The target was a plasmid stabilization protein from Sphingomonas.

Target sequence: MSRARWTRKAQQDLAAIDEYYADLSPACADRVGDAAIAAGGFLARNPFAGPQIEGMNARTWRVGQAPYLLVYRPDADGVSILRIVHGSTDWQGMPI

Starting antibody Fv, with heavy chain (HC) and light chain (LC) each numbered sequentially: VH: QVQLVQSGAEVKKPGASVKVSCKAFGYTFTDHYIHWVRQAPGQGLEWVGWINAGNGDTKYAQKFQGRVTMTRDTSISTAYMELSRLRSDDTAVYYCARSLPPSPFRLGRVWGQGTMVTVSS VL: DIQMTQSPSSVSASVGDRVTIACRASQDIDDDLNWYQQRPGKAPQLLIYAADKLGSGVPSRFSGSGSGTDFTLTINSLQPEDFATYYCQQSYDSPVTFGGGTKLEIK

Predicted structure:
């Protein structure tokens, strides 16, 4: 059965996004969260859909209409979601 | 607005059952877990259990196994906690709280207002 | 189960004081620790998540630190609204567990 496993850091990235939008747009917080979860499910069924990051054992996938990317890798039963990053940040230097 | 609204206070006799409701507003109910946490007068927070609002899976604290049942009705975005064979030390405020997906363990900022359950003869 | 031990159980302090509250986990929980504030008659409110990150709308006089098993909540320059009970809660594993609470009282 295909599964998306969210690392501890990825779960914290999602919590940070939720807290960021909580004061600005609570509806947006939920939309981004829902889109991230849905993207994880899609990747679990399509683990190689995202382009591979040069020099890393990881791939990226855009979170719906939002400016966020999932950083993930395929594993035996689906994917591991490693981080959620803002596309405009220098995320490639971040620890995984 | 994202919120959880609970049913009103209950007064019960020992041996009875109580069923507390927790209605969700402003978010996709089935994407989250609902936790139940209680607090006896003057005491700390005690976890009772969780329900996955999407598939109905539950986990209960060992102390409550056999006495608690958590259910939900997805058509009205409502979770329920039923506690049976009540005793006086079940007197507490019962809170529901929403998890932050995908983890059932990450309670966030969204809690219900609490439901006072008083068990007295 | 991960047991959370909180100390002190109560503390008396004055407006303007600095207060530190400790929380210890029975096993390594990395930084998966929340702090909640609870005012009398109210539901708990998220204060700190991931050990050191402020929840939405939380004043900067609150800070959290720690990882592994030992964590602290610090309140700088106490305000009248800070007199409440504080709970730590681990978000590392099931079942969810809370510290026993620290009641902060006006001196």
């Amino acid at each position: 059965m295909s599964r998306a496993r969210w690392t501890r850091k990825a779960q914290q990235d999602l919590a940070a996004i939720d807290e960021y939008y909580a004061d600005l747009s609570p509806a947006c917080a939920d939309r981004v969260g829902d889109a991230a979860i849905a993207a994880g499910g899609f990747l679990a069924r399509n683990p190689f859909a995202g382009p591979q990051i040069e020099g890393m054992n990881a791939r990226t996938w855009r979170v719906g209409q939002a400016p966020y990317l999932l950083v993930y890798r395929p594993d035996a039963d689906g994917v591991s979601i490693l981080r959620i990053v803002h596309g405009s940040t220098d995320w490639q230097g971040m620890p995984i | 607005q994202v919120q959880l609204v609970q049913s009103g206070a209950e007064v019960k006799k020992p041996g009875a059952s109580v069923k507390v409701s927790c209605k969700a507003f402003g978010y996709t109910f089935t994407d989250h877990y609902i936790h139940w946490v209680r607090q006896a007068p003057g005491q700390g927070l005690e976890w009772v259990g969780w329900i996955n609002a999407g598939n109905g899976d539950t986990k209960y604290a060992q102390k409550f196994q056999g006495r608690v049942t958590m259910t939900r009705d997805t058509s009205i975005s409502t979770a329920y906690m039923e506690l049976s064979r009540l005793r006086s030390d079940d007197t507490a405020v019962y809170y529901c709280a929403r998890s932050l997906p995908p983890s059932p363990f990450r309670l966030g900022r969204v809690w219900g207002q609490g439901t006072m359950v008083t068990v007295s003869s | 189960d991960i047991q959370m031990t909180q100390s002190p159980s109560s503390v008396s302090a004055s407006v303007g004081d600095r207060v530190t509250i400790a929380c210890r986990a029975s096993q390594d929980i990395d930084d998966d620790l929340n702090w909640y504030q609870q005012r009398p008659g109210k539901a708990p409110q998220l204060l700190i998540y991931a050990a050191d990150k402020l929840g939405s709308g939380v004043p900067s006089r609150f800070s959290g630190s720690g990882s592994g098993t030992d964590f602290t909540l610090t309140i700088n320059s106490l305000q009248p609204e800070d007199f409440a009970t504080y709970y730590c809660q681990q978000s590392y594993d099931s079942p969810v567990t809370f510290g026993g609470g620290t009641k902060l009282e006006i001196k």

All structures and binding effects described here were inferred by computation, and none was measured.

The HC R109Y mutant was predicted to bind the target far less avidly than the parent sequence, at this point the starting Fv. HC Arg109, in CDR-H3, had formed a salt bridge with target Asp18 and rested against target Ala22. Tyrosine offered bulk but no positive charge, so loss of the ion pair was a plausible cause. The mutant could not be placed reliably on the target and was dropped.

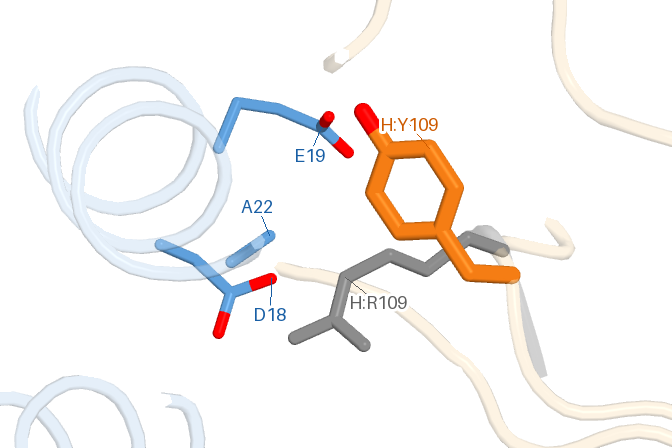
HC R109Y overlaid on the parent pose, with the old side chain in gray, the new one in orange and target Asp18, Glu19 and Ala22 in blue. Dashes in these pictures mark polar contacts in a single prediction; the text counts only contacts that most of the models share.

The computed affinity annotation for HC R106S was a steep decline from the parent sequence. HC Arg106, also in CDR-H3, had lain against target Gln11 and hydrogen-bonded to it. Serine can form hydrogen bonds too, but was probably too short to reach the same partner. No dependable binding geometry emerged to check this, and the arginine was kept.

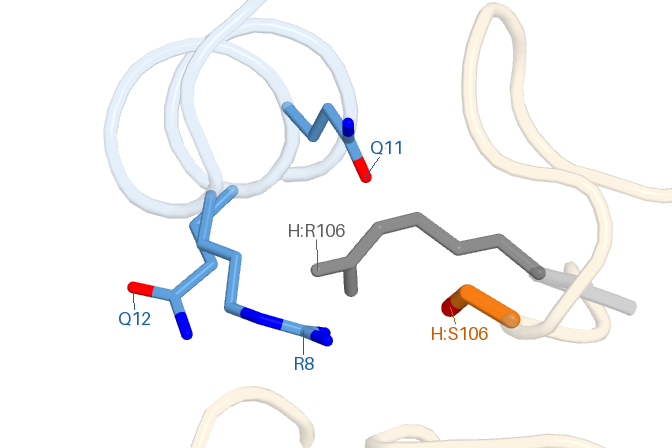
HC R106S with target Arg8, Gln11 and Gln12.

The LC D32Y change hurt predicted binding. In CDR-L1, LC Asp32 had accepted a hydrogen bond from target Gln12. A large aromatic ring may have been unable to reproduce the geometry of the compact carboxylate, although the mutant's placement was too uncertain to tell. The parent sequence stood.

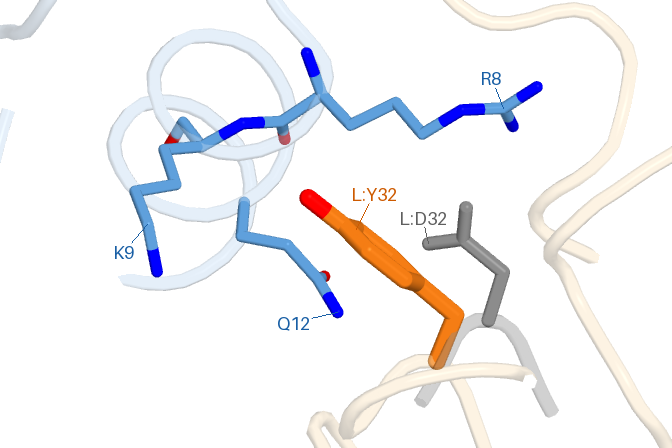
LC D32Y beside target Arg8, Lys9 and Gln12.

Mutant HC R109V was annotated in the predictions as strongly affinity-lowering and was set aside. Short, branched valine had neither the charge to pair with target Asp18 nor the long stem that arginine had laid against target Ala22. Either loss could have mattered, but the modelled complex was too doubtful to assign new contacts.

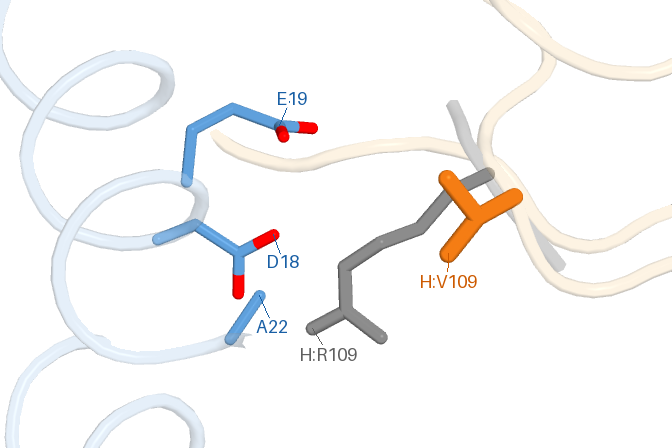
HC R109V superimposed on the parent pose, with target Asp18, Glu19 and Ala22.

The HC R109H mutant, set against the parent sequence, was a much weaker predicted binder. Histidine is polar, but shorter than arginine and mostly uncharged near neutral pH, which presumably made it a poor partner for target Asp18. As with tyrosine and valine, no trustworthy pose was obtained, and HC Arg109 stayed.

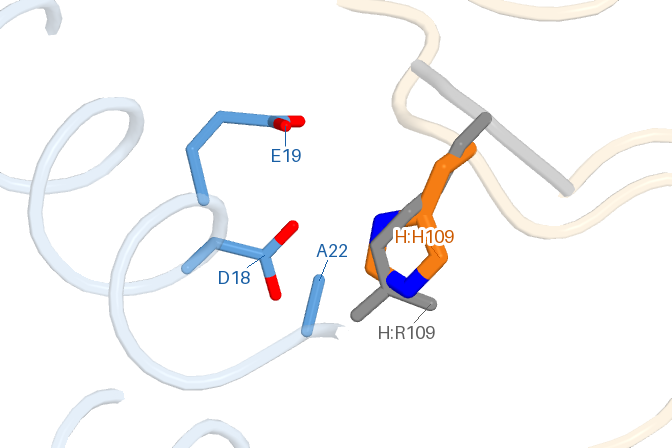
HC R109H near target Asp18, Glu19 and Ala22.

For mutation HC R98F, the computed binding call was greatly weakened relative to the parent sequence. HC Arg98, at the base of CDR-H3, had made a salt bridge with target Asp30. Phenylalanine removed that charge and might also have disturbed the footing of the loop. Its own contacts could not be established, and the mutation was rejected.

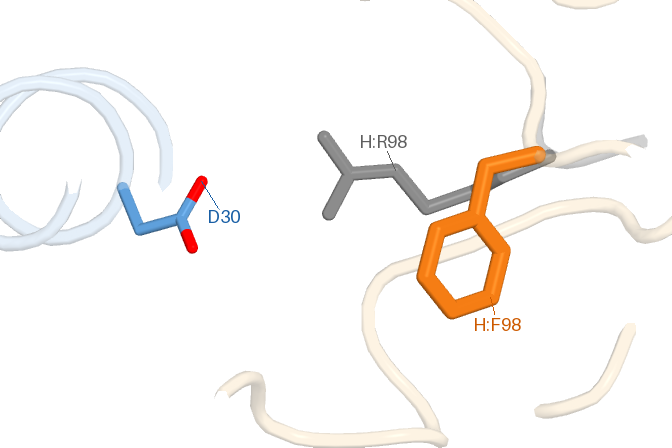
HC R98F laid over the parent pose, with target Asp30.

The LC S56I mutant was expected to bind far less avidly than the parent sequence. LC Ser56, in CDR-L2, had made a backbone hydrogen bond with target Glu19 and a hydrogen bond with target Asp23. Isoleucine replaced the hydroxyl with branched hydrocarbon, probably a poor match for this acidic patch. The mutant's binding mode remained unresolved, and serine was retained.

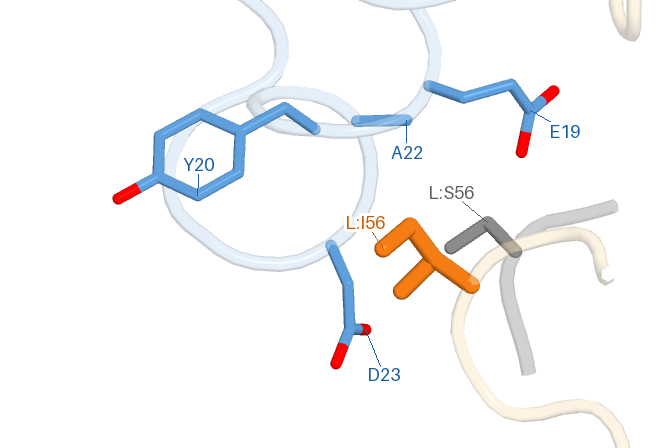
LC S56I with target Glu19, Tyr20, Ala22 and Asp23.

The predicted affinity annotation for LC Y49L showed no real departure from the parent sequence. The framework residue LC Tyr49 had covered target Ala15, Ala16 and Glu19, and leucine kept these contacts except for Ala16. Elsewhere, LC Leu46 came to rest against target Glu19, and LC Asp31 gained a salt bridge with target Lys9. A sizeable aliphatic side chain thus seemed adequate, perhaps helped by those adjustments. The mutation brought no advantage and was not carried forward.

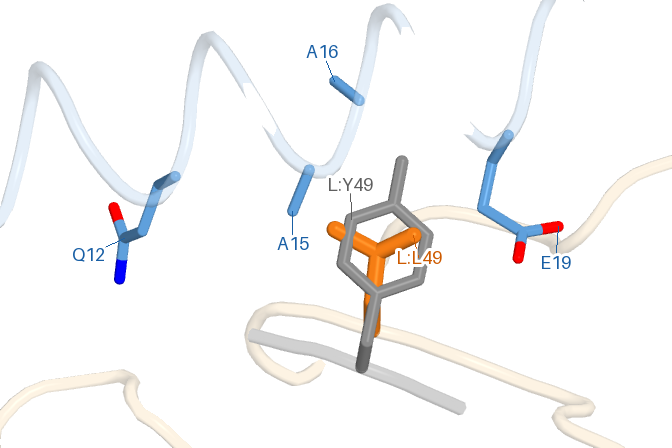
LC Y49L alongside target Gln12, Ala15, Ala16 and Glu19.

The LC S56Y change hurt modelled binding and was discarded. Tyrosine carried a hydroxyl, but much farther from the backbone than serine did, and it gave no reliable pose. Together with the isoleucine result, this suggested that hydrogen bonding to target Glu19 and Asp23 depended on small size as well as polarity.

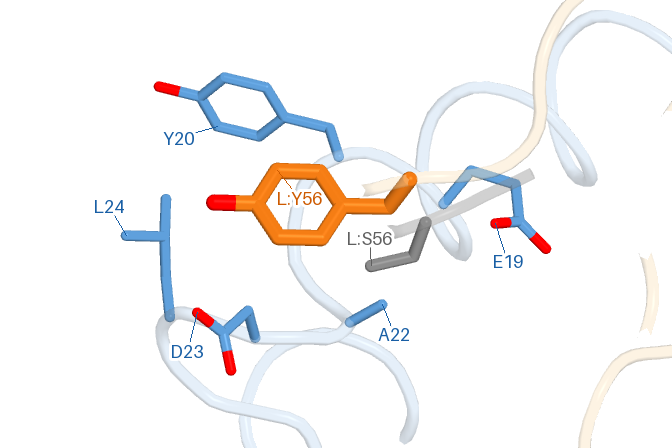
LC S56Y with target Glu19, Tyr20, Ala22, Asp23 and Leu24.

Mutant HC D31N was annotated in the predictions as strongly affinity-enhancing. In CDR-H1, HC Asp31 had held its negative charge close to that of target Asp34. Asparagine kept nearly the same shape, shed the charge and formed a hydrogen bond with that aspartate. Turning a repulsion into an attraction without adding bulk was the likely source of the gain. This mutant became the parent sequence.

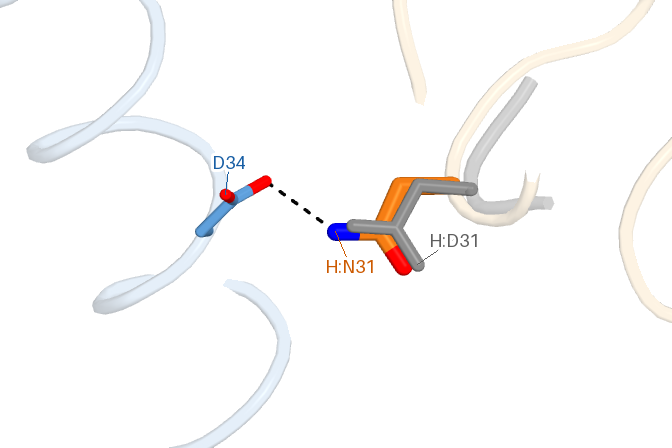
HC D31N next to target Asp34.

The HC R109I mutant, set against the new parent sequence, was a far weaker predicted binder. In this parent, HC Arg109 paired with target Glu19 instead of Asp18, while still lying against target Ala22. Isoleucine could supply nonpolar surface but could not form an ion pair with either acid, which probably explained the drop. Its position on the target was uncertain, and it was not adopted.

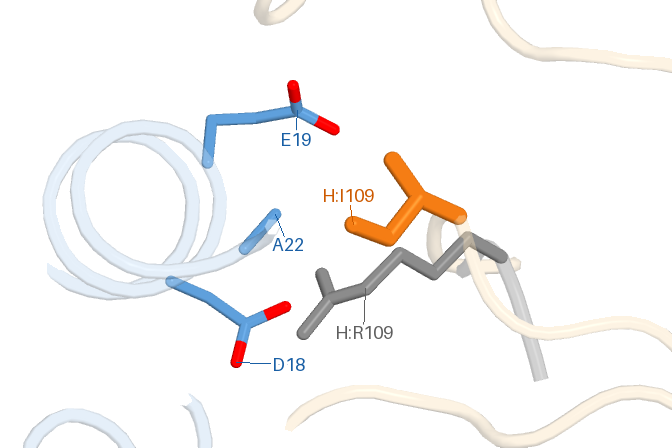
HC R109I with target Asp18, Glu19 and Ala22.

For mutation HC R98D, the computed binding call was weakened relative to the parent sequence. Here HC Arg98 no longer bridged to target Asp30 and only grazed target Asp18, and the substituted aspartate made no persistent target contact. Direct contacts therefore explained little. As with phenylalanine, losing positive charge near an acidic surface or altering the base of CDR-H3 may have been responsible. Arginine remained.

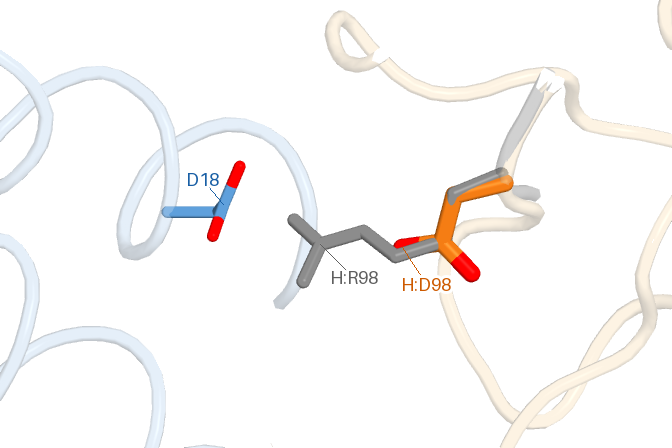
HC R98D shown with target Asp18.

The HC P102V change helped predicted binding. HC Pro102, in CDR-H3, had contacted target Trp6, Gln11 and Ile37, whereas valine sat against target Trp6, Leu14 and Ile37, a more uniformly hydrophobic set. Its neighbor HC Pro101 exchanged target Ile37 for Leu14 and Gly33, HC Asn31 picked up contact with target Ile37, and HC Leu100 lost contact with target Asp18. The branched side chain, or release of proline's backbone constraint, may have let the loop fit the nonpolar patch more closely. The mutation joined HC D31N in the parent sequence.

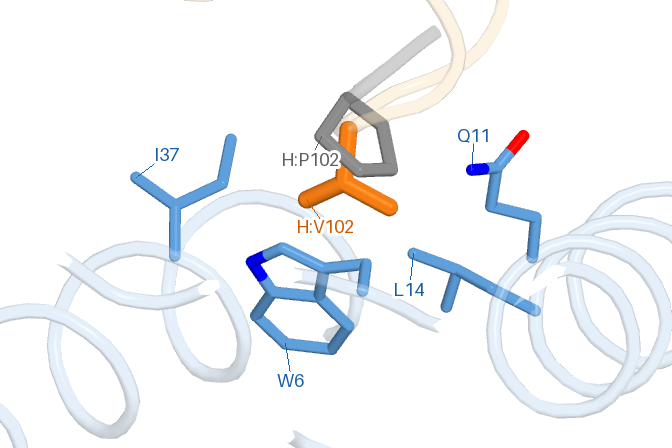
HC P102V among target Trp6, Gln11, Leu14 and Ile37.

The HC N31E mutant was predicted to bind far less avidly than this parent sequence and was dropped. HC Asn31 had hydrogen-bonded to target Asp34 and touched target Ile37. Glutamate did neither, and returned a negative charge to the vicinity of Asp34. The effects spread: HC Val102 lost target Leu14, HC Pro101 shifted from target Gly33 back to Ile37, and HC Arg106 lost its hydrogen bond to target Gln11. Renewed contacts of HC Arg98 with target Asp30 and HC Leu100 with target Asp18 evidently did not compensate. Both acids had now fared much worse than asparagine here, supporting charge repulsion as the cause.

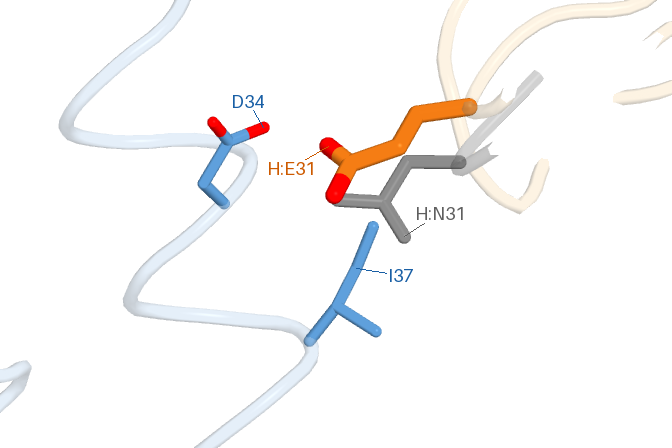
HC N31E with target Asp34 and Ile37.

The computed affinity annotation for HC S103G showed essentially no departure from the parent sequence. HC Ser103, in CDR-H3, had hydrogen-bonded to target Gln11 and leaned against it, while glycine only brushed it. Meanwhile, HC Val102 gained contact with target Gln11, and HC Pro101 with target Ile37. Either this packing offset the loss or the hydroxyl had contributed little. The parent sequence kept its serine.

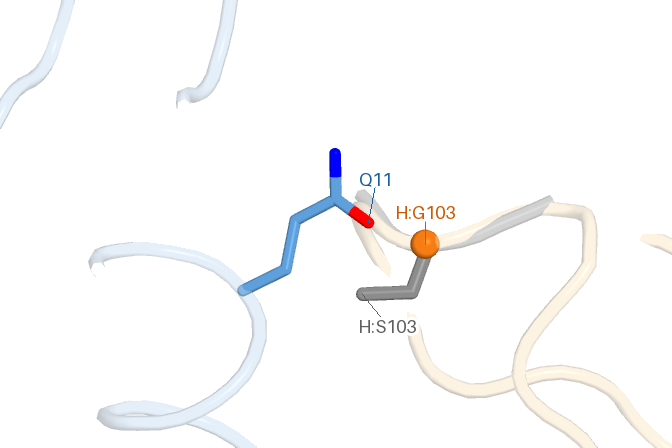
HC S103G beside target Gln11.

The HC R109N change badly hurt predicted binding. Arginine's salt bridge with target Glu19 and its contact with target Ala22 disappeared, and asparagine found no lasting partner. HC Arg106 also disengaged from target Gln11 and moved away from target Arg8, while HC Arg98 regained its salt bridge with target Asp30. Aromatic, aliphatic and neutral polar replacements had all fared poorly at HC position 109, suggesting a need for positive charge combined with reach. The parent sequence was unchanged.

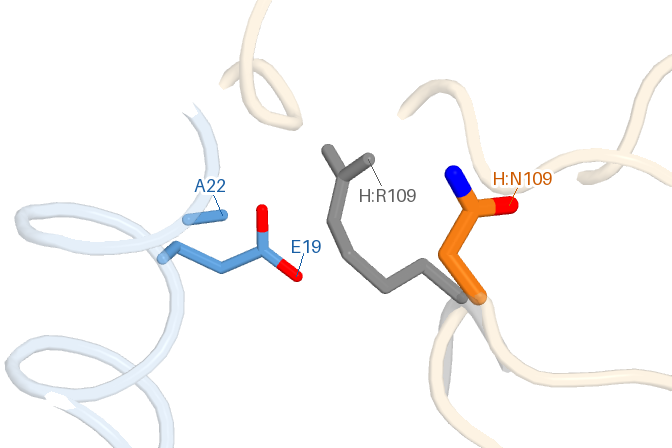
HC R109N near target Glu19 and Ala22.

Mutant HC R106Q was annotated in the predictions as affinity-lowering and was not kept. HC Arg106 had sat near the like charge of target Arg8, but had also packed against target Gln11 and hydrogen-bonded to it. Glutamine removed the possible repulsion yet held no stable contact of its own. HC Val102 also lost target Leu14, and HC Pro101 traded target Gly33 for Ile37. In line with the serine result, arginine's long reach to target Gln11 appeared to be worth more than any electrostatic cost.

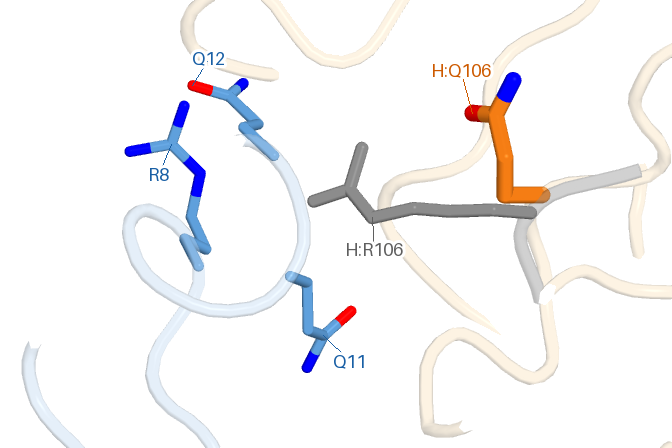
HC R106Q with target Arg8, Gln11 and Gln12.

The LC Y49N mutant, set against the parent sequence, was a weaker predicted binder. Where tyrosine had spanned target Ala15, Ala16 and Glu19, asparagine only skimmed Ala15 and Glu19. HC Val102 lost target Leu14, and HC Ser103 lost its hydrogen bond to target Gln11. Gains elsewhere, including a backbone hydrogen bond between LC Gly57 and target Asp23 and the salt bridge between HC Arg98 and target Asp30, did not make up the difference. Since leucine had been tolerated, the position seemed to need nonpolar bulk more than an aromatic ring. Tyrosine was retained.

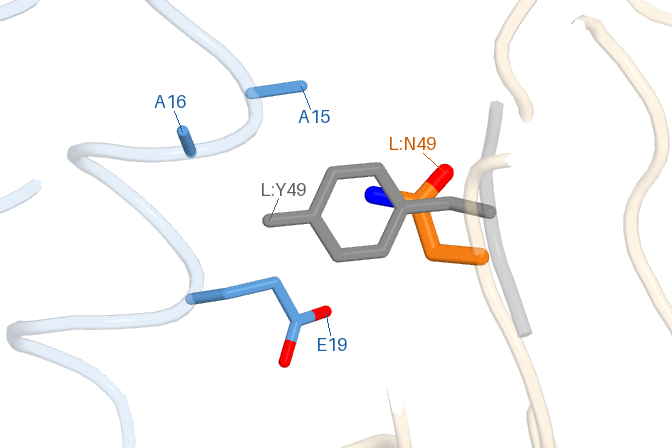
LC Y49N alongside target Ala15, Ala16 and Glu19.

The best design of the series carried HC D31N and HC P102V. It had a confidently modelled interface and was predicted to bind far better than the starting Fv.

Final sequence: VH: QVQLVQSGAEVKKPGASVKVSCKAFGYTFTNHYIHWVRQAPGQGLEWVGWINAGNGDTKYAQKFQGRVTMTRDTSISTAYMELSRLRSDDTAVYYCARSLPVSPFRLGRVWGQGTMVTVSS VL: DIQMTQSPSSVSASVGDRVTIACRASQDIDDDLNWYQQRPGKAPQLLIYAADKLGSGVPSRFSGSGSGTDFTLTINSLQPEDFATYYCQQSYDSPVTFGGGTKLEIK

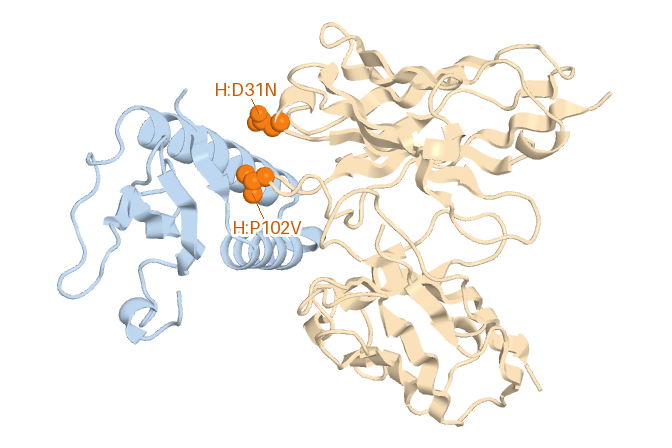
The whole final complex, with the target in pale blue, the Fv in pale orange and the side chains changed by HC D31N and HC P102V as orange spheres.

Overall, the predictions favored a binder that matched the local charge along the target's largely helical surface. HC Arg109 faced target Asp18 and Glu19, and every replacement tried was heavily penalized. Opposite target Asp34, a neutral hydrogen-bond donor, HC Asn31, was preferred. Binder acids suited a different region, where LC Asp30, Asp31 and Asp32 formed salt bridges with target Arg8 in the final model, with LC Asp31 and Asp32 also hydrogen-bonding to target Gln12. Of these acids, only LC Asp32 was tested. Arginine was favored at HC position 106 for reaching target Gln11, and at HC position 98 despite little direct contact in the later parents.

For shape, the predictions favored valine over proline at HC position 102, against target Trp6, Leu14 and Ile37. They also favored tyrosine or leucine at LC position 49, over target Ala15 and Glu19, and a small polar serine at LC position 56, beside target Glu19 and Asp23. HC position 103 tolerated the loss of its side chain. The changes to avoid, by these predictions, were an acid at HC position 31, removal of the CDR-H3 arginines, bulky replacements at LC positions 32 and 56, and a small polar residue at LC position 49.